Interviewer: The target is CutA, the bacterial divalent-cation tolerance protein.
Its sequence is: MSAEPQAVVVLSTAPSPEVAAQVARELVDAELAACVNVVPGVRSIYRWQGKVHDEGELLLVIKTTPALQERLLEKLAQVHPYDVPEGLALPTQGGSPAYLRWIHEVTA
The starting antibody has a heavy chain (HC) and a light chain (LC): VH: QVQLVQSGAEVKKPGASVKVSCRASGYDFTDYLISWVRQAPGQGLEWMGWINPYKGETDYSQKLQGRVTMTTDTSTNTVYMELRTLQSDDTAVYYCARTPDVFRPRIYLDKPVVWGQGTTVTVSS VL: DVVMTQSPLSLPVTLGQPASISCRSSQSVKFLTDVSTVNWFQQGPGQSPRRLIYKITFRDSGVPDRFSGSGSGTDFTLKISRVEAEDVGVYYCMQRLGLRQTFGGGTKVEIK

Folding the sequences together gives this model.
């Protein structure tokens, strides 16, 4: 299956629906992401400096292309109010061809 | 409420040392860094370094490395900044400041930076 | 070392008029590589400094919306849309590189 466009999914989180929506709009408006899903109901449990923290967040599922991945991650870090926001890039093994083409078209 | 209260003014001679205290209250002392910033008369702000009260880790400006030591006393929630081998151009107001923790996942930087009231150190012969 | 250059050094402004302060860094801001950012501080006469803006564009809580920050790369700007009497003081940009800080030389804002 050569010549099929590829996509990258970037996972991030946000502390509130308002921040999640703003970050999502910034990435889509900049044409760095085709789509951002905002998923509520996340509990983030983590250790830092000898303490375990448990905080409510929202998950951002960001769809972009391999060519834009680095620019997207930099923009995400810039527009996110966290000091070190989550930005984990996951390459896709494939996807429905029409959906992959759409991702590339809207992020030209 | 978060407060940083510094020790009083000091007058020192060249070659001496000064140790300024900064007592923190109103928050969990080990959760935030304390930075020290000084300001010579009529001059701008100069960063001196920071200390993490959790395990006492420090980092100092290149200019002051070797002359400055920062320590903490977690039993009194107090940070100390000692500057050695004082010269006349060390005359300044010395501020401590609590900055938002950095490199902690999921922290807003919008938490206020809280400053101490400043400590005037005068170095004169 | 990072060098932050502010201009102008002195800015006399008529009440109600806009003000703009520029800051240029010797090292580009890279949010990912070094966790680098630019903040803006205000220091009134005889007062401790206070932060106005973090991460280039974000206003601290309680900072009036007449203050705005912008910029990228090496060039950054603080704007006051309509200067008020309480805005008198010295404004500093600061680049945070990792956890290390470098302040600009300051811009003194006065009412003329």
């Amino acid at each position: 299956m050569s010549a099929e466009p590829q996509a990258v999914v970037v996972l991030s989180t946000a502390p509130s629906p308002e921040v999640a929506a703003q970050v999502a709009r910034e990435l889509v408006d900049a044409e760095l992401a085709a789509c951002v899903n905002v998923v509520p109901g996340v509990r983030s449990i983590y250790r830092w400096q000898g303490k375990v923290h448990d905080e409510g967040e929202l998950l951002l599922v960001i769809k972009t292309t391999p060519a834009l991945q680095e620019r997207l991650l930099e923009k995400l870090a810039q527009v996110h109010p966290y000091d070190v926001p989550e930005g984990l890039a996951l390459p896709t093994q494939g996807g429905s061809p029409a959906y992959l083409r759409w991702i590339h078209e809207v992020t030209a | 409420q978060v407060q940083l209260v510094q020790s009083g003014a000091e007058v020192k001679k060249p070659g001496a040392s000064v140790k300024v205290s900064c007592r923190a209250s109103g928050y969990d002392f080990t959760d935030y860094l304390i930075s020290w910033v000084r300001q010579a008369p009529g001059q701008g702000l100069e960063w001196m370094g920071w200390i993490n009260p959790y395990k006492g880790e420090t980092d100092y400006s290149q200019k002051l490395q070797g002359r400055v030591t920062m320590t903490t006393d977690t039993s009194t929630n107090t940070v100390y900044m000692e500057l050695r081998t004082l010269q006349s151009d060390d005359t300044a107001v010395y501020y401590c400041a609590r900055t938002p923790d950095v490199f902690r996942p999921r922290i807003y930087l919008d938490k206020p930076v809280v400053w101490g009231q400043g400590t005037t150190v005068t170095v004169s012969s | 070392d990072v060098v932050m250059t502010q201009s102008p050094l002195s800015l006399p402004v008529t009440l109600g008029q806009p003000a703009s302060i520029s800051c240029r860094s010797s090292q580009s801001v890279k949010f990912l590589t070094d966790v680098s950012t630019v903040n803006w501080f205000q220091q009134g006469p005889g007062q401790s400094p206070r932060r106005l803006i973090y991460k280039i564009t974000f206003r601290d809580s309680g900072v009036p919306d007449r203050f705005s920050g912008s910029g990228s790369g090496t060039d950054f700007t603080l704007k006051i849309s309509r200067v008020e009497a309480e805005d008198v003081g010295v404004y500093y940009c600061m680049q945070r590189l990792g956890l290390r800080q470098t302040f600009g030389g300051g811009t003194k804002v006065e009412i003329k």
Structures and outcomes alike are computed here, not measured: every verdict on binding is a prediction that rests on how a modelled interface is judged.

Interviewer: Counting each chain from its own first residue, take HC Y108→Q, in CDR-H3. Assess whether this change damages binding to the target.

Designer: It doesn't; predicted binding is stable, so the starting design remains the current lead. Y108 lies against the target's P15, P81 and Y82. Q108 still rests on P15 and Y82 but lets go of P81. Next to it, HC L109 gains a backbone-to-backbone H-bond with P81. My inference is that this offsets the loss of the aromatic ring.

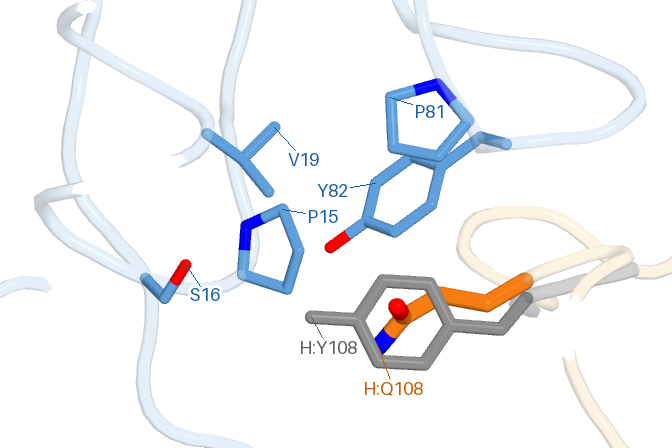
HC Y108→Q beside the target's P15, P81 and Y82, with the old side chain in gray, the new one in orange and the target's residues in blue. The close-ups each come from a single predicted structure, whose polar contacts are dashed; only those that persist from model to model count as bonds in the text.

Interviewer: Next is HC N52→T, in CDR-H2. Would this mutant hurt the binder's grip on the target?

Designer: No, the model expects binding to hold steady, and the current lead is unchanged. N52 makes an H-bond to the target's Q49, and T52 has no lasting contact. Three backbone H-bonds also disappear: HC T30 to Q49, and LC F31 and L32 to the target's E74. One H-bond appears, from HC R104 to the target's Y46. That is a long list of losses for a level result, and the contacts alone don't account for it.

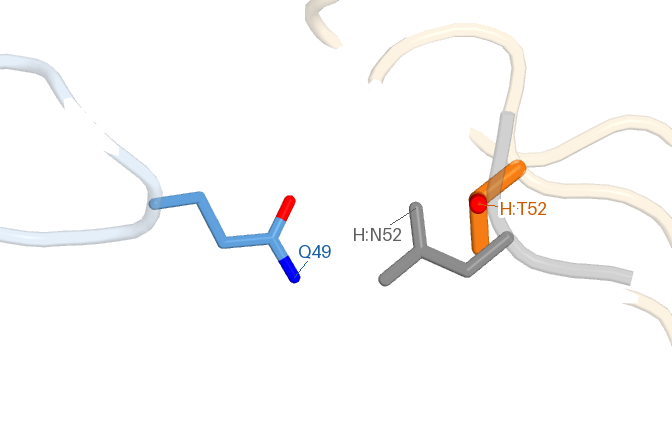
HC N52→T beside the target's Q49.

Interviewer: Now the light chain: F58→A, in CDR-L2. Does this mutant lose affinity for the target?

Designer: No, predicted affinity is preserved, and the current lead stays as it is. F58 sits on the target's V79 and P81, while A58 is too small to keep a steady contact with either. Other residues pick up contacts: HC Y108 reaches the target's V19, HC L109 forms a backbone-to-backbone H-bond with P81, and LC K55 leans on Q78. These gains plausibly make up for the missing ring.

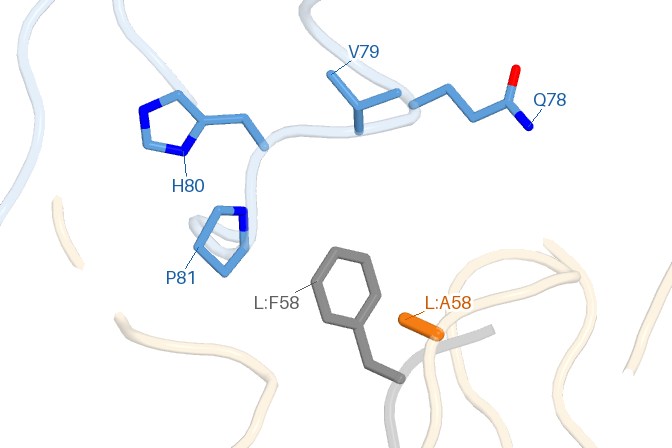
LC F58→A beside the target's Q78, V79, H80 and P81.

Interviewer: Back to HC 108, this time Y108→P. Assess whether the change damages binding to the target.

Designer: It doesn't; binding is again predicted to be stable, and the current lead carries on. Y108 touches the target's P15, P81 and Y82, whereas P108 keeps only Y82. As with Q, L109 gains its backbone-to-backbone H-bond with P81. Two quite different side chains now give a level result here, which suggests that the tyrosine's ring is not essential.

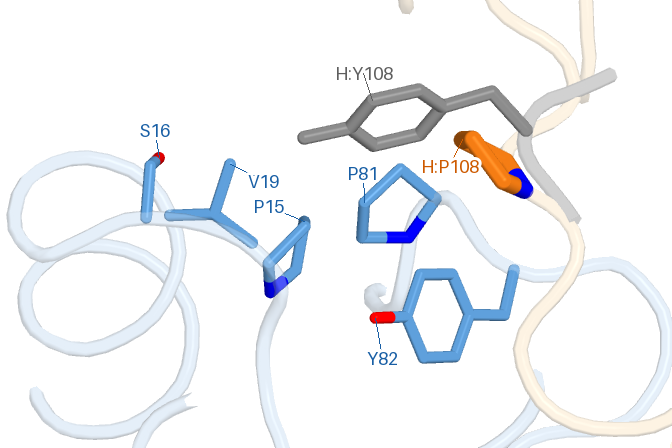
HC Y108→P beside the target's P15, P81 and Y82.

Interviewer: HC Y54→D, in CDR-H2. Would this mutant hurt the binder's grip on the target?

Designer: Yes, it is predicted to weaken binding, so the change is dropped. Y54 lies on the target's Q49, and its side chain H-bonds to the backbone of G50. D54 only grazes Q49 and loses the G50 bond, and HC T30's backbone H-bond to Q49 goes too. The likely reason is size: aspartate is smaller and has no aromatic face to lay against this loop.

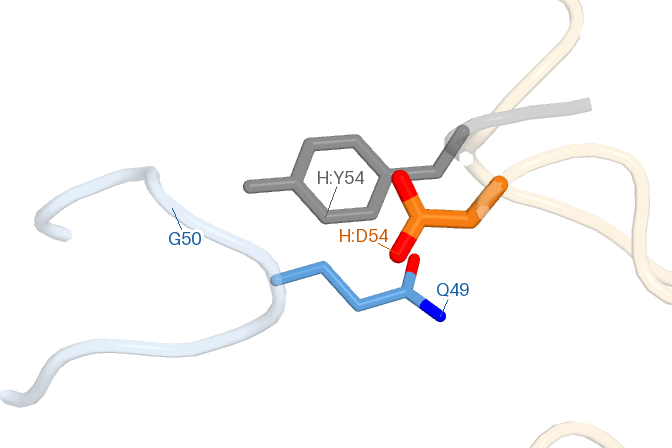
HC Y54→D beside the target's Q49 and G50.

Interviewer: HC I107→G, in CDR-H3. Does this mutant lose affinity for the target?

Designer: No, it is predicted to gain affinity, and it becomes the current lead. I107 shares a backbone-to-backbone H-bond with the target's D83. G107 has only light contact with D83 and Y82. Elsewhere, HC R104 gains an H-bond to the target's Y46. That new bond may help, but the contacts at 107 itself get thinner, so they don't explain the improvement.

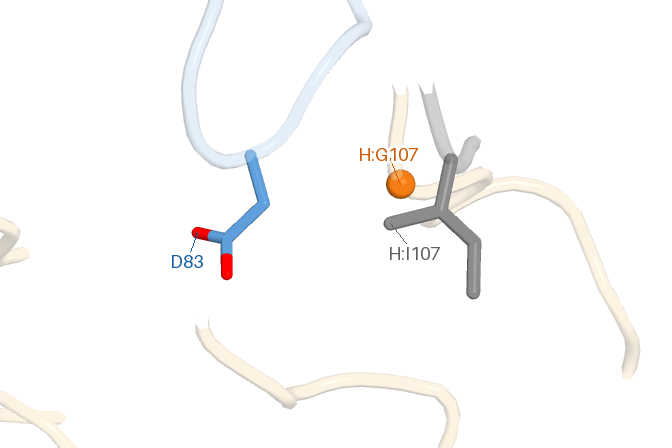
HC I107→G beside the target's D83.

Interviewer: With G107 in place, LC K55→N, in CDR-L2. Assess whether this change damages binding to the target.

Designer: It does; predicted binding suffers badly, and the current lead keeps its lysine. The K55 side chain H-bonds to the backbone of three target residues: A77, H80 and Y82. N55 holds on to H80 alone and rests on P81. HC L109 also settles on P81, and LC F58 on V79, yet the predicted loss is still large. Asparagine is shorter and uncharged, so it probably can't span the stretch that lysine covers.

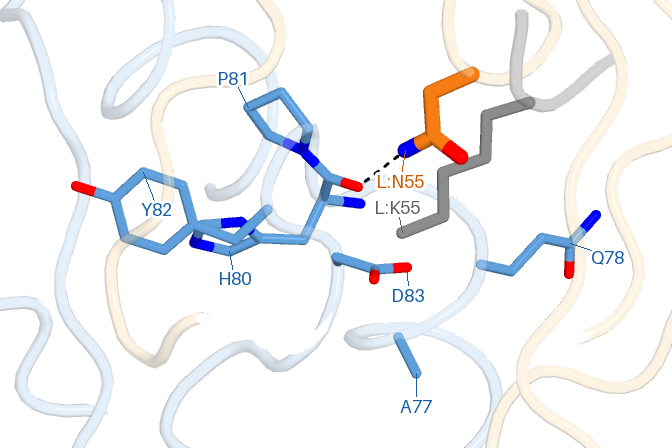
LC K55→N beside the target's A77, H80, P81 and Y82.

Interviewer: LC L32→A, in CDR-L1. Would this mutant hurt the binder's grip on the target?

Designer: No, binding is expected to hold steady, and the current lead is unchanged. L32 rests on the target's L73 and E74, and its backbone H-bonds to E74. A32 gives up the side-chain contact but keeps the backbone bond. The leucine's extra bulk therefore seems to matter little here.

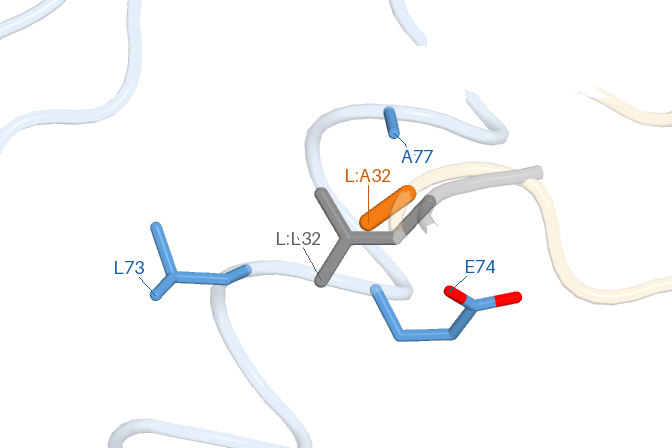
LC L32→A beside the target's L73, E74 and A77.

Interviewer: LC L99→N, in CDR-L3. Does this mutant lose affinity for the target?

Designer: No, it is predicted to gain affinity, and it joins G107 in the current lead. Neither L99 nor N99 has a steady contact with the target, so any benefit must be indirect. Three contacts appear elsewhere: HC D101 on the target's W48, HC P105 on Y46, and LC V35 on V84. Perhaps the polar side chain lets the binder settle slightly differently, but the contacts can't show that.

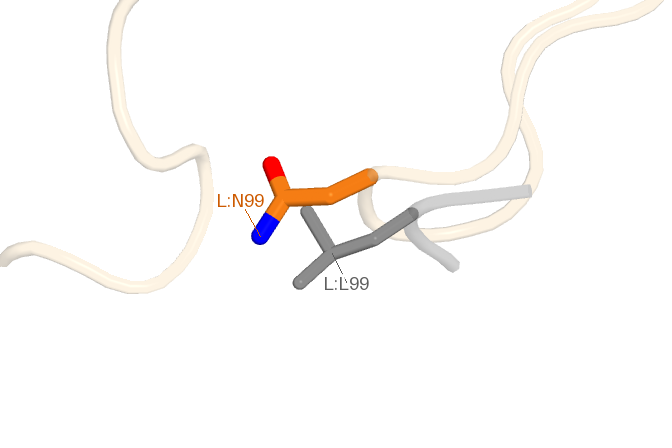
LC L99→N, with no target residue close enough to be drawn.

Interviewer: HC 108 once more, now Y108→R on the lead with both changes. Assess whether it damages binding to the target.

Designer: It does; predicted binding suffers, and Y108 stays. In this lead Y108 has no steady target contact, while R108 lies on the target's P15 and Y82. LC F31 and L32 also gain backbone H-bonds to E74. Against that, HC P105 loses its backbone H-bond to Y46. More contacts with a worse verdict is awkward to explain. Arginine's length and positive charge may suit this spot poorly, since the uncharged Q and P were both tolerated, though in the starting design.

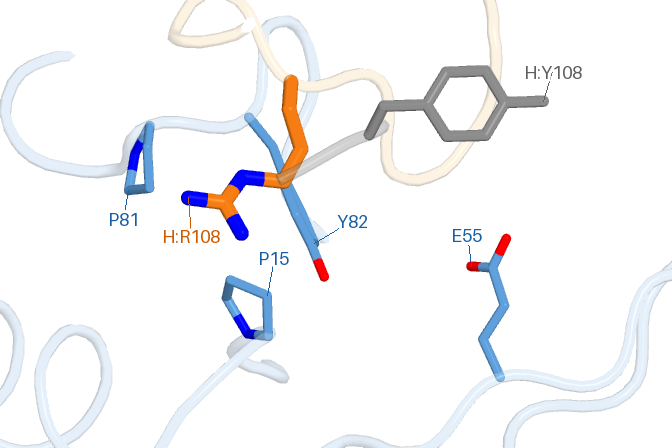
HC Y108→R beside the target's P15, E55, P81 and Y82.

Interviewer: LC 58 again, this time F58→V. Would this mutant hurt the binder's grip on the target?

Designer: Yes, it is predicted to weaken binding, and the current lead keeps F58. The phenylalanine sits on the target's P81, and V58 has no steady contact. LC F31 and L32 gain backbone H-bonds to E74, without rescuing the result. Losing the ring is a tempting explanation, but F58→A lost it too and came out level in the starting design. The penalty may depend on the rest of the binder.

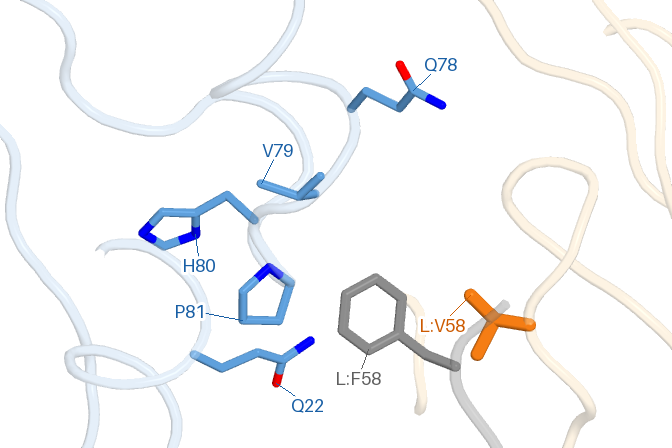
LC F58→V beside the target's Q78, V79, H80 and P81.

Interviewer: LC Y54→F, a framework position beside CDR-L2. Does this mutant lose affinity for the target?

Designer: No, predicted affinity is preserved, and the current lead stands. Y54 and F54 alike make only glancing contact with the target's P81. The change removes a hydroxyl and keeps the ring, so that polar group is probably not contributing much.

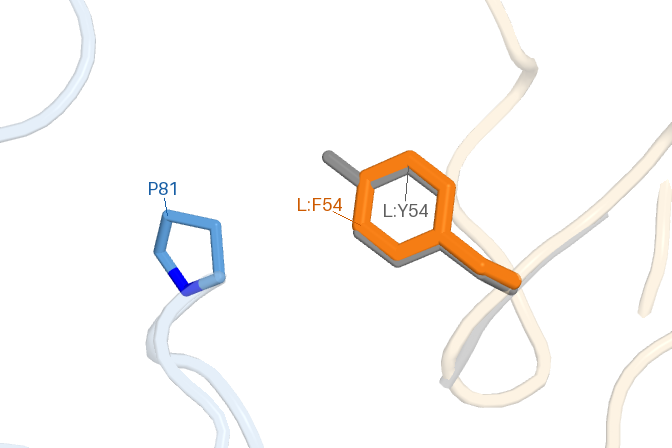
LC Y54→F beside the target's P81.

Interviewer: HC G107→W, putting a large side chain where the lead has none. Assess whether this change damages binding to the target.

Designer: It doesn't; binding is predicted to be stable, though no better, so G107 remains. G107 brushes the target's Y82, and W107 brushes Y82 and P81. For all its size, tryptophan finds no firm contact. The position seems to accept both extremes, so small size alone can't be why glycine outdid isoleucine.

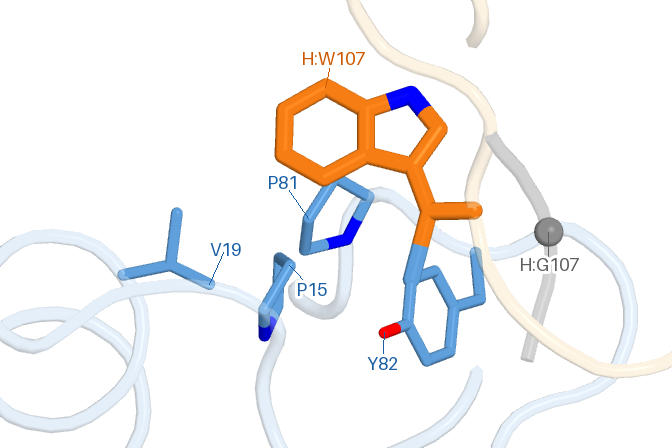
HC G107→W beside the target's P15, P81 and Y82.

Interviewer: LC K30→R, in CDR-L1. Would this mutant hurt the binder's grip on the target?

Designer: No, binding should hold steady by this prediction, and the current lead is unchanged. Neither K30 nor R30 has a steady contact with the target. The positive charge is kept as well, so little about the interface changes.

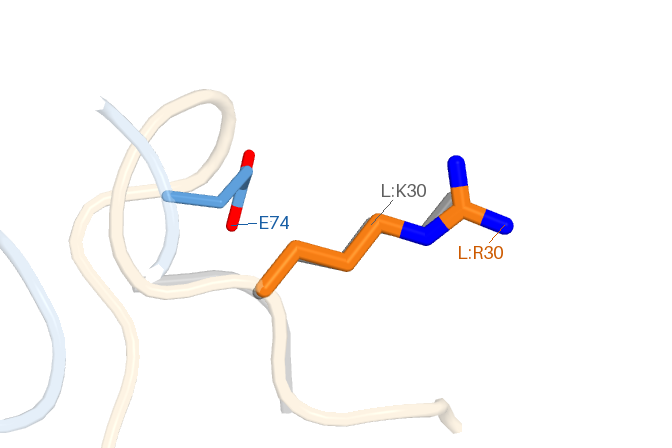
LC K30→R, with the target's E74 drawn nearby.

Interviewer: HC T30→R, in CDR-H1. Does this mutant lose affinity for the target?

Designer: Yes, some affinity is predicted to be lost, and T30 stays in the lead. The backbone H-bond from residue 30 to the target's Q49 survives, and LC F31 and L32 gain backbone H-bonds to E74. The listed contacts therefore don't show the harm. A fair inference is charge: arginine adds a positive group near the target's K51, which is also positive.

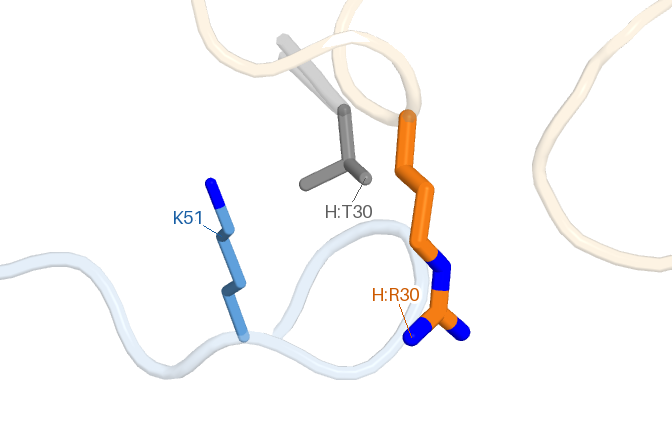
HC T30→R beside the target's K51.

Interviewer: HC L109→N, in CDR-H3. Assess whether this change damages binding to the target.

Designer: It doesn't; predicted binding is stable, and the current lead is kept. L109 has no steady contact in this lead, while N109 makes an H-bond to the target's D83. HC G107 also gains a backbone-to-backbone H-bond with D83, but HC R104 loses its H-bond to the target's H53. The gains and the loss may roughly cancel.

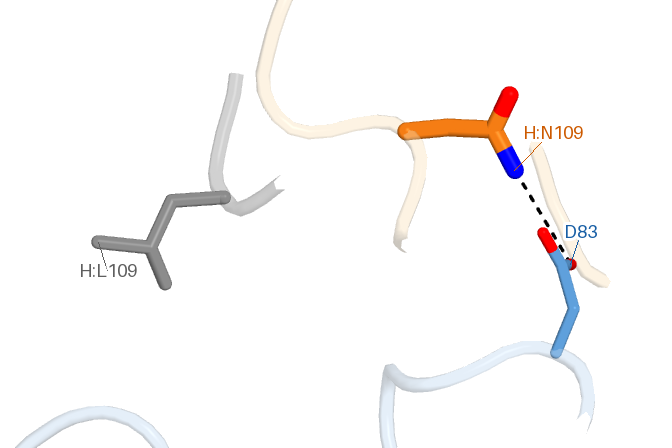
HC L109→N beside the target's D83, with the old binder laid onto the new pose.

Interviewer: So which design comes out on top?

Designer: The lead carrying two changes, HC I107→G and LC L99→N. It is predicted to bind better than the starting design, and its modelled interface is a confident one. Whether it binds in reality is unknown.
The final sequence, both chains: VH: QVQLVQSGAEVKKPGASVKVSCRASGYDFTDYLISWVRQAPGQGLEWMGWINPYKGETDYSQKLQGRVTMTTDTSTNTVYMELRTLQSDDTAVYYCARTPDVFRPRGYLDKPVVWGQGTTVTVSS VL: DVVMTQSPLSLPVTLGQPASISCRSSQSVKFLTDVSTVNWFQQGPGQSPRRLIYKITFRDSGVPDRFSGSGSGTDFTLKISRVEAEDVGVYYCMQRLGNRQTFGGGTKVEIK

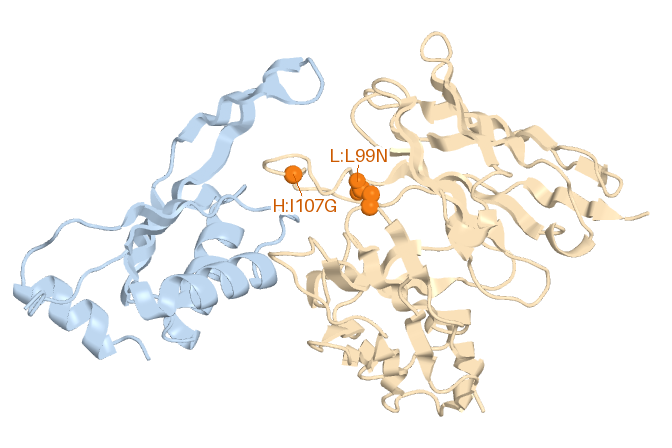
The whole final complex, with the target in pale blue, the binder in pale orange and the side chains that differ from the start as orange spheres.

Interviewer: What, then, does this target want from a binder?

Designer: The predictions favor matching its charges. In the final model, HC D28 and D31 form salt bridges with the target's K51, HC R104 with E55, HC R106 with E57 and E86, and LC R96 with D83. None of those five is varied here, so their importance is inferred from the contacts. The clearest tested need is LC K55, a long, positive side chain that reaches the backbone of A77, H80 and Y82. Asparagine there is costly. At HC 54, an aromatic residue over Q49 and G50 is favored over aspartate.

Other positions are more forgiving. HC N52→T and LC L32→A each come out level. HC 108 accepts Q or P in the starting design, but R is disfavored in the later lead. Arginine is also best avoided at HC 30, near K51. At LC 58, keeping phenylalanine on P81 is the cautious choice: V is worse in the later lead, although A is level in the starting one. Glycine at HC 107 and asparagine at LC 99 are each favored when tested alone, for reasons the contacts leave open.